The binding site on this DUF3024 domain-containing protein poses a mixed chemical problem. It consists largely of loops, where charged side chains and polar backbone lie beside aliphatic and aromatic groups. A binder must cover the greasy parts while compensating polar groups for the water they lose.

Target sequence: MALPELVKRSVETKLQRYCEQKVPSDVPLRILYTLRGNSVTIIESRPHYCENDRWVEVPVAQFRFSPEQRLWSLYWADRNLRWHPYEGLDPDPKIETLLQEIDRDPTCIFWG

Starting minibinder, 86 residues: MAWTRSLRPPLPDDSGRPVVRVALRSDEGEVVRLLFRGDASRSAPEVFEEVMRLVEELAGERTVAEIEAIAASQPGLSNNPDGRYQ

Folding the sequences together gives this model.
Amino acid sequence: MALPELVKRSVETKLQRYCEQKVPSDVPLRILYTLRGNSVTIIESRPHYCENDRWVEVPVAQFRFSPEQRLWSLYWADRNLRWHPYEGLDPDPKIETLLQEIDRDPTCIFWG
Amino acid sequence: MAWTRSLRPPLPDDSGRPVVRVALRSDEGEVVRLLFRGDASRSAPEVFEEVMRLVEELAGERTVAEIEAIAASQPGLSNNPDGRYQ
């Protein structure tokens, strides 16, 4: 089920701001998001370090919204791109809480 | 004590110098974050190989304080406690 329209607009605004503010101006790195259904995926887009002019997209984090509970849950991707619940943060009603957690990255699991 | 290491592939800065982010995590959950900035004359793969060798040496039998002290004295290497993209 898709997010309610007011929730979707608020989420997209916050995600856009985070992705824009996260990008250093002096490196060719982009932070992007996708929103599909109730899931947001944070993606790092960067140049390939060996192959000239090749760019790669790496999934970093995923936020999953439960409409029943009205809570966001944080997931991380292992090296095989399988998603796992993040144990360092309980589900939270505010997406900002999840954004702050991945930004802090206290376990080095998101940005490495 | 064993250190698990995570290295992000190099990105060039605005001067073209390869920059590598490094995180070291101990079995006890301690984390040390470092940044390596290579010489502009070196290629990204060369810098990445150098950082891998350096990090393997750092990940030996050392404390957080020892690693941070080495990072402060090693050319090109610095502590990155906030873990920011720079």
């Amino acid at each position: 089920m898709a997010l309610p329209e007011l929730v979707k607009r608020s989420v997209e605004t916050k995600l856009q701001r985070y992705c824009e503010q996260k990008v250093p101006s002096d490196v060719p790195l982009r932070i992007l998001y996708t929103l599909r259904g109730n899931s947001v995926t944070i993606i790092e887009s960067r140049p390939h370090y060996c192959e000239n002019d090749r760019w790669v997209e790496v999934p970093v984090a995923q936020f999953r919204f439960s409409p029943e509970q009205r809570l966001w849950s944080l997931y991380w991707a292992d090296r095989n791109l399988r998603w796992h619940p993040y144990e360092g943060l309980d589900p939270d009603p505010k997406i900002e809480t999840l954004l702050q957690e991945i930004d802090r990255d206290p376990t080095c699991i998101f940005w490495g | 004590m064993a250190w698990t290491r995570s290295l992000r592939p190099p990105l060039p800065d605005d001067s073209g110098r390869p920059v590598v982010r490094v995180a070291l995590r101990s079995d006890e959950g301690e984390v040390v974050r470092l940044l390596f900035r290579g010489d502009a004359s070196r290629s990204a793969p060369e810098v990445f190989e150098e950082v891998m060798r350096l990090v393997e040496e750092l990940a030996g039998e050392r404390t957080v304080a020892e690693i941070e002290a080495i990072a402060a004295s090693q050319p090109g290497l610095s502590n990155n406690p906030d873990g920011r993209y720079q």

All structures and binding outcomes here are computer predictions, not measurements. Each trial edits the working design, meaning the best one so far.

## Trial 1: R25Y

How does R25Y change binding to the target?

Result: It erodes predicted binding and is dropped. In the binder's third strand, Arg25 rests against target Thr107 and hydrogen-bonds to its backbone. With tyrosine, no reliable bound arrangement emerges.

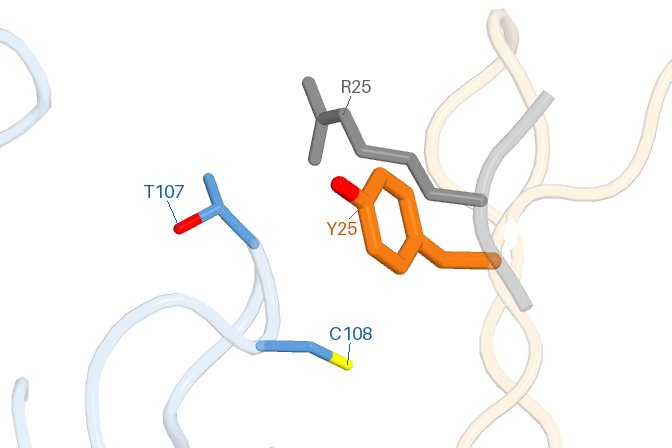
R25Y beside target Thr107 and Cys108, with the old side chain gray, the new one orange and target residues blue. These views use one predicted model apiece and draw its polar contacts as dashes; the description keeps to bonds found in a majority of the models.

## Trial 2: D14K

Would D14K hurt how the binder sticks?

Result: No, it is predicted to help greatly, and it joins the working design. The binder's loop residue Asp14 sits against target Asp26, pairing two negative charges. Lys14 keeps the contact and adds a hydrogen bond between their backbones. Relief of repulsion probably contributes.

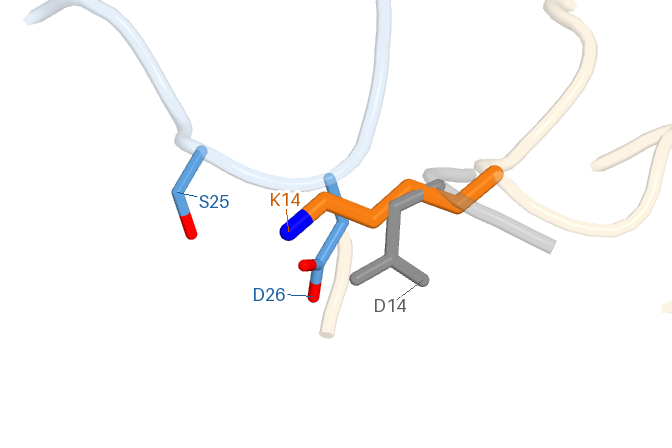
D14K near target Ser25 and Asp26.

## Trial 3: S6Q and R25H

Do S6Q and R25H together affect binding?

Result: They seem to: predicted binding weakens sharply, so neither stays. Ser6, in the binder's first strand, only grazes target Cys108 and Gly112, while binder Arg25 bonds to target Thr107. The variant cannot be placed reliably, and the two effects cannot be separated.

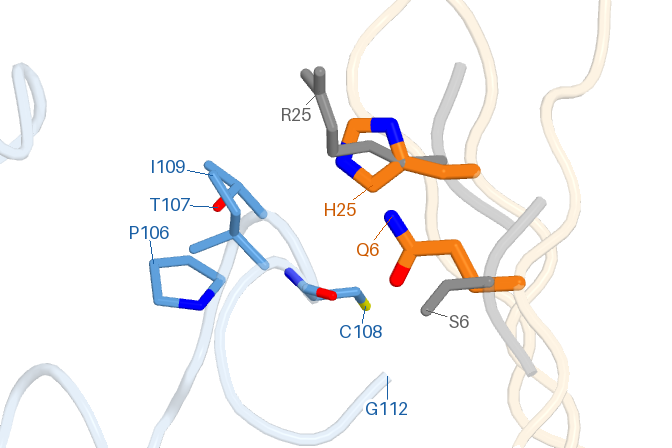
S6Q and R25H near target Thr107, Cys108 and Gly112.

## Trial 4: P12L

Is P12L an improvement on the working design?

Result: Yes, a predicted improvement, and it is carried forward. Pro12, in the binder's second strand, lies against target Pro28, which Leu12 merely brushes. Elsewhere, binder Arg8 gains contact with target Arg46, and binder Arg33 gains a salt bridge to target Asp105 and a hydrogen bond to the Gly112 backbone. The benefit may be indirect.

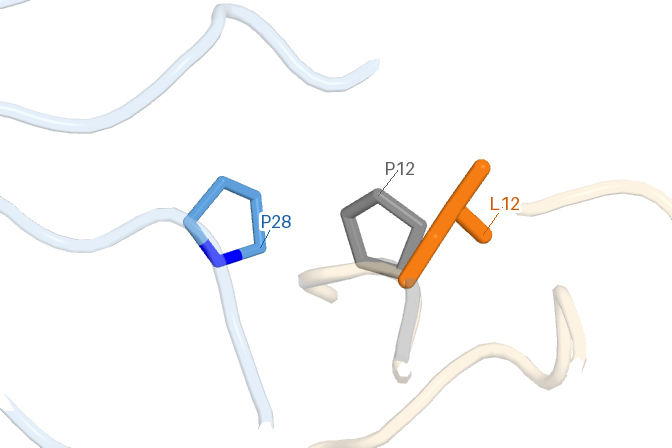
P12L beside target Pro28.

## Trial 5: R21F

Is R21F worth pursuing for binding?

Result: No, it is predicted to bind far worse. Arg21, in the binder's third strand, donates a hydrogen bond to the backbone of target Trp111. A phenyl ring cannot do this, which may explain why no dependable complex emerges.

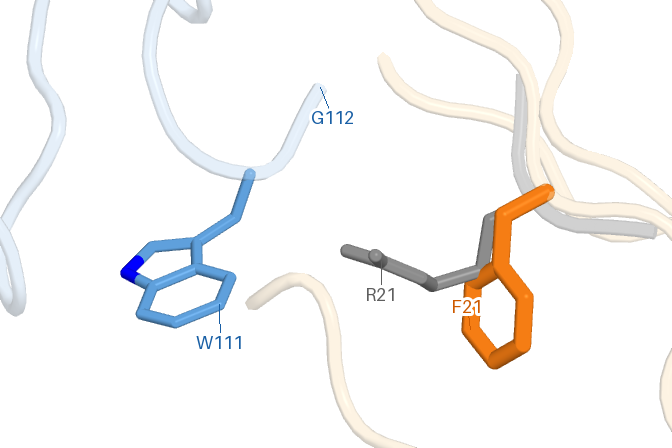
R21F overlaid on the earlier design's pose, near target Trp111 and Gly112.

## Trial 6: Y85W

Does Y85W weaken or strengthen binding?

Result: Neither; predicted binding is about steady, and tyrosine stays. Either ring at this binder loop position covers target Pro24 and Val27. Tyrosine's hydrogen bond to target Arg46 disappears, apparently at little cost.

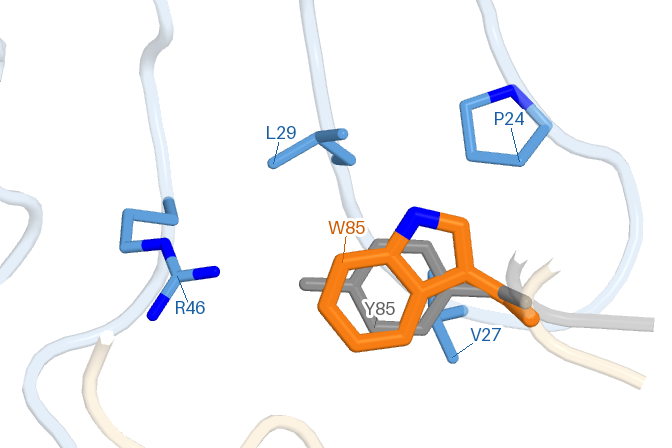
Y85W among target Pro24, Val27, Leu29 and Arg46.

## Trial 7: A23G

What does A23G do to binding?

Result: It leaves modelled binding much as it is and is not adopted. Ala23, in the binder's third strand, nestles against target Cys108 and Gly112. Glycine hardly reaches them, so the methyl group seems dispensable.

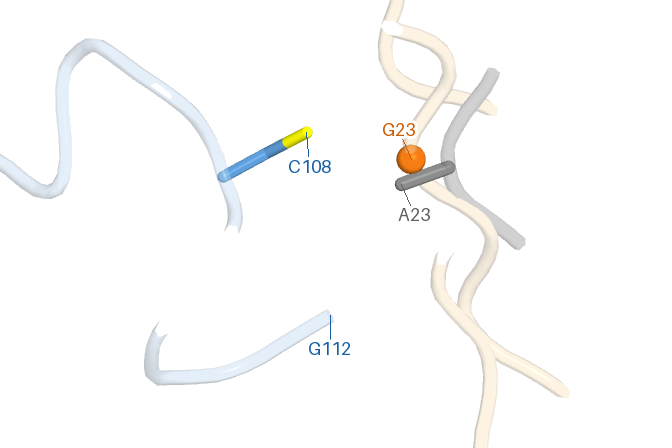
A23G facing target Cys108 and Gly112.

## Trial 8: R21M

Would R21M hurt the binder's grip?

Result: Yes, it is predicted to hurt badly and is discarded. No trustworthy bound arrangement is found. Methionine is long and flexible but cannot replace arginine's hydrogen bond to target Trp111, suggesting that reach alone is insufficient.

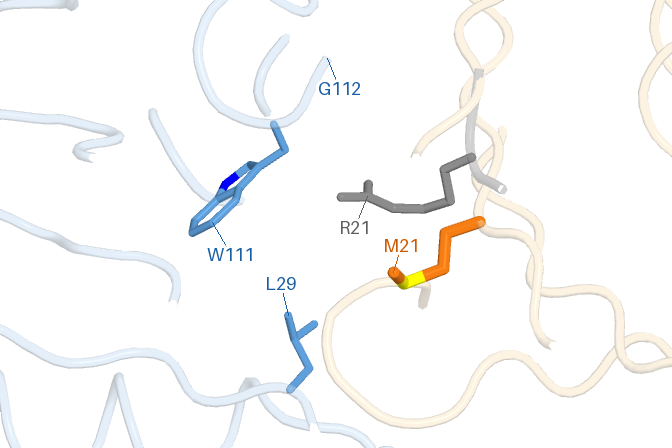
R21M near target Leu29, Trp111 and Gly112.

## Trial 9: S6R and E68R

Do S6R and E68R make a difference to binding?

Result: They seem to: computed binding improves, and both enter the working design. Where binder Ser6 skims target Gly112, the longer Arg6 lies against target Cys108 and Ile109. Position 68, in the binder's second helix, has no lasting target contact before or after. The new packing is a plausible cause, but neither edit is tested alone.

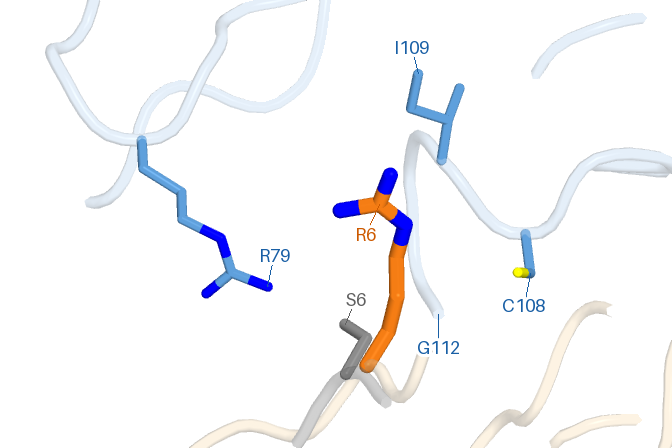
S6R near target Arg79, Cys108, Ile109 and Gly112.

## Trial 10: R21N and A23V

Does combining R21N and A23V improve on the working design?

Result: No, it is a large predicted step backward. Binder Arg21 now bonds to the backbones of target Trp111 and Gly112, which the shorter Asn21 scarcely reaches. Binder Val23 keeps alanine's contacts with target Cys108 and Gly112. This trial cannot apportion the loss.

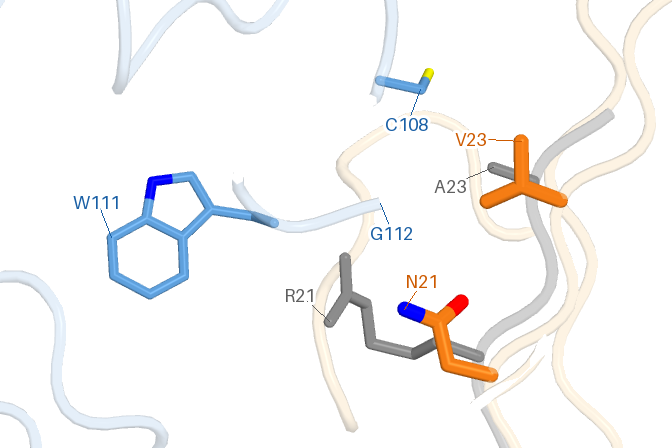
R21N and A23V near target Cys108, Trp111 and Gly112.

## Trial 11: P45R

Is the P45R variant worth taking further?

Result: Not for binding, which is predicted to be about unchanged. Pro45, in the binder's first helix, touches target Tyr49 and Cys50. Arginine retains only the latter, perhaps tolerated because other binder residues still cover the tyrosine.

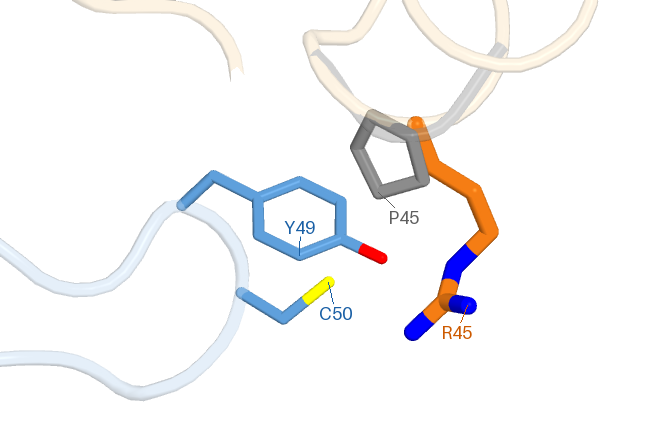
P45R beside target Tyr49 and Cys50.

## Trial 12: L11V and R37E

Do L11V and R37E strengthen or weaken binding?

Result: They greatly weaken predicted binding and are dropped. Leu11, in the binder's second strand, spans target Val27, Leu29 and Arg46; the shorter valine misses Arg46. R37E reverses a charge in the fourth strand, where neither residue steadily contacts the target. Lost packing or altered charge could be responsible.

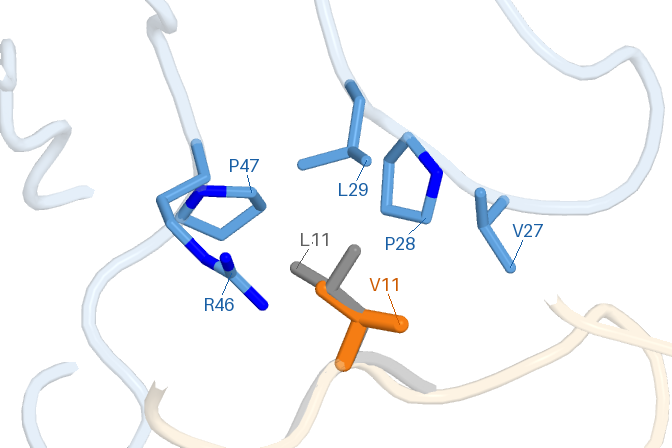
L11V among target Val27, Leu29 and Arg46.

## Trial 13: R21H and F48I

How do R21H and F48I change binding?

Result: They severely erode computed binding, and neither is kept. Binder His21 bonds to the backbone of target Gly112 but loses arginine's bond to Trp111. In the binder's first helix, Ile48 meets target Tyr49 as phenylalanine does. The missing bond may matter, though F48I could contribute.

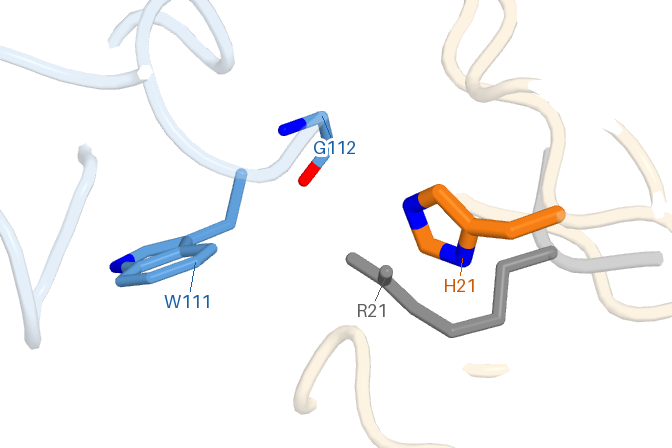
R21H beside target Trp111 and Gly112.

## Trial 14: L11E and R33Q

Would L11E with R33Q hurt binding?

Result: Yes, the pair is predicted to hurt greatly and is set aside. No reliable complex emerges. Binder Glu11 would bring charge against the target's greasy Val27 and Leu29. In the binder's fourth strand, neutral Gln33 cannot keep arginine's salt bridge to target Asp105. Either could be costly.

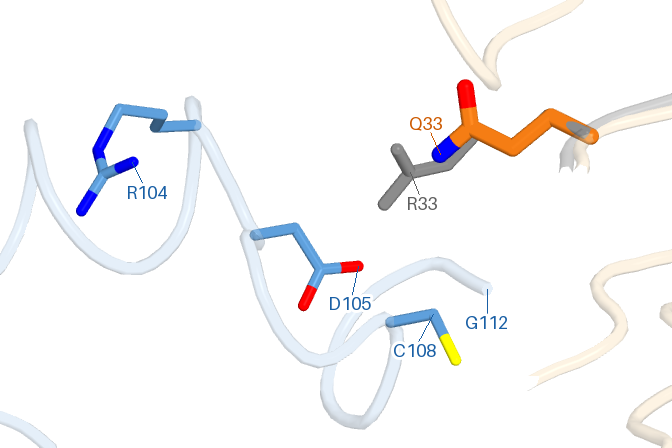
R33Q overlaid on the earlier design's pose, near target Asp105, Cys108 and Gly112.

## Trial 15: A23V

Does A23V alone affect binding?

Result: It seems to: modelled binding weakens sharply, so alanine stays. Valine still meets target Cys108 and Gly112, but binder Arg8 loses its packing against target Glu44 and Arg46 and its bond to the Trp111 backbone. Since glycine is tolerated, branched bulk may shift the binder. This edit alone could explain trial 10.

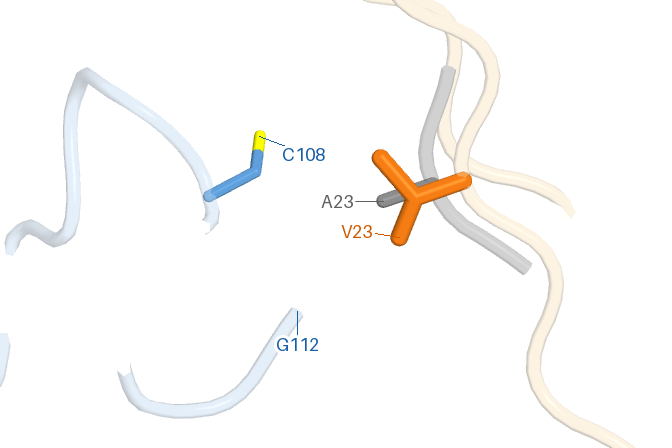
A23V facing target Cys108 and Gly112.

## Trial 16: R25Y revisited

Is R25Y an improvement on the current working design?

Result: No, it is again a predicted step backward. Binder Tyr25 touches target Thr107 but lacks arginine's hydrogen bond to that backbone and its contact with target Cys108. Ring packing appears to be a poor substitute.

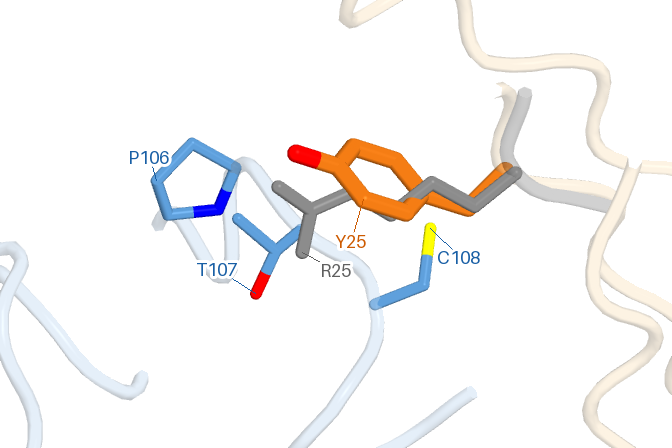
R25Y near target Pro106, Thr107 and Cys108.

## Trial 17: F48Q

Is F48Q worth pursuing?

Result: No, it is expected to bind worse. Both side chains contact target Tyr49, so the contacts alone do not explain the decline. A polar amide may suit that aromatic surface less well than a phenyl ring.

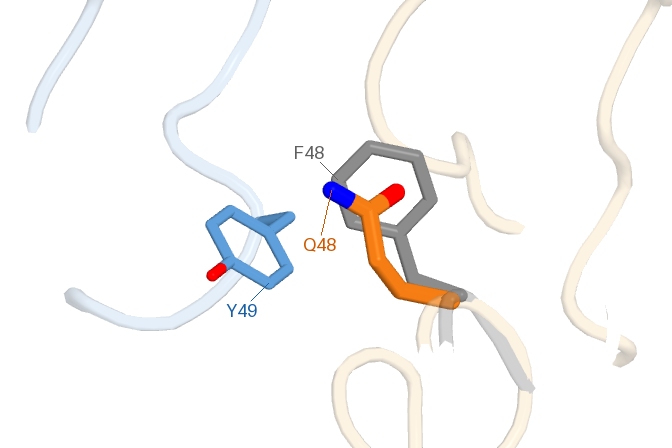
F48Q beside target Tyr49.

## Trial 18: K14E and V22A

Do K14E and V22A weaken or strengthen binding?

Result: They weaken predicted binding and are not retained. Binder Glu14 loses lysine's hydrogen bonds to the backbones of target Ser25 and Asp26 and restores a negative charge there. This fits trial 2, but V22A, in the third strand without steady target contact, could act indirectly.

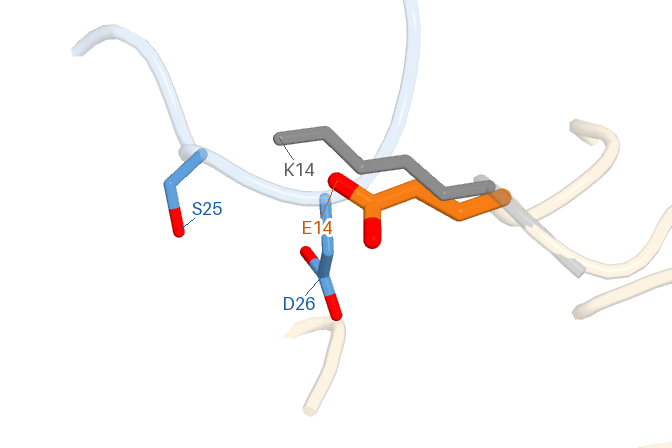
K14E near target Ser25 and Asp26.

## What this target wants

The best design carries S6R, P12L, D14K and E68R. It has a confidently modelled interface and is predicted to bind far better than the start.

Final sequence: MAWTRRLRPPLLDKSGRPVVRVALRSDEGEVVRLLFRGDASRSAPEVFEEVMRLVEELAGERTVAEIRAIAASQPGLSNNPDGRYQ

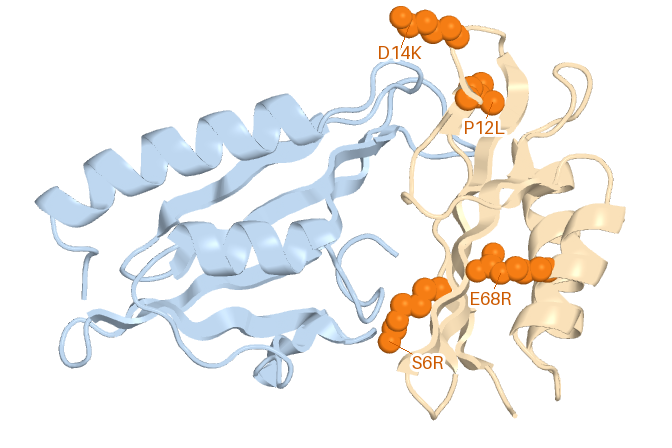
The final complex, with the target pale blue, the binder pale orange and side chains changed from the start as orange spheres.

The predictions favor long hydrogen-bond donors facing the target backbone from Asp105 to Gly112, especially binder Arg21 and Arg25. Binder Arg6 and Arg33 also engage this stretch, though both are tested only in paired edits. Binder Arg8, never edited, bonds to it and forms a salt bridge with target Glu44. Binder position 23 is best kept small, as alanine or glycine.

Elsewhere, they favor binder Lys14 beside target Asp26, Phe48 against target Tyr49 and, less certainly, Leu11 over target Val27 and Leu29. Leucine is preferred to proline at binder position 12, while positions 45 and 85 tolerate the replacements tried. They disfavor an acid at binder position 14, branched bulk at 23, a polar amide at 48, and giving up the arginines at 21 and 25.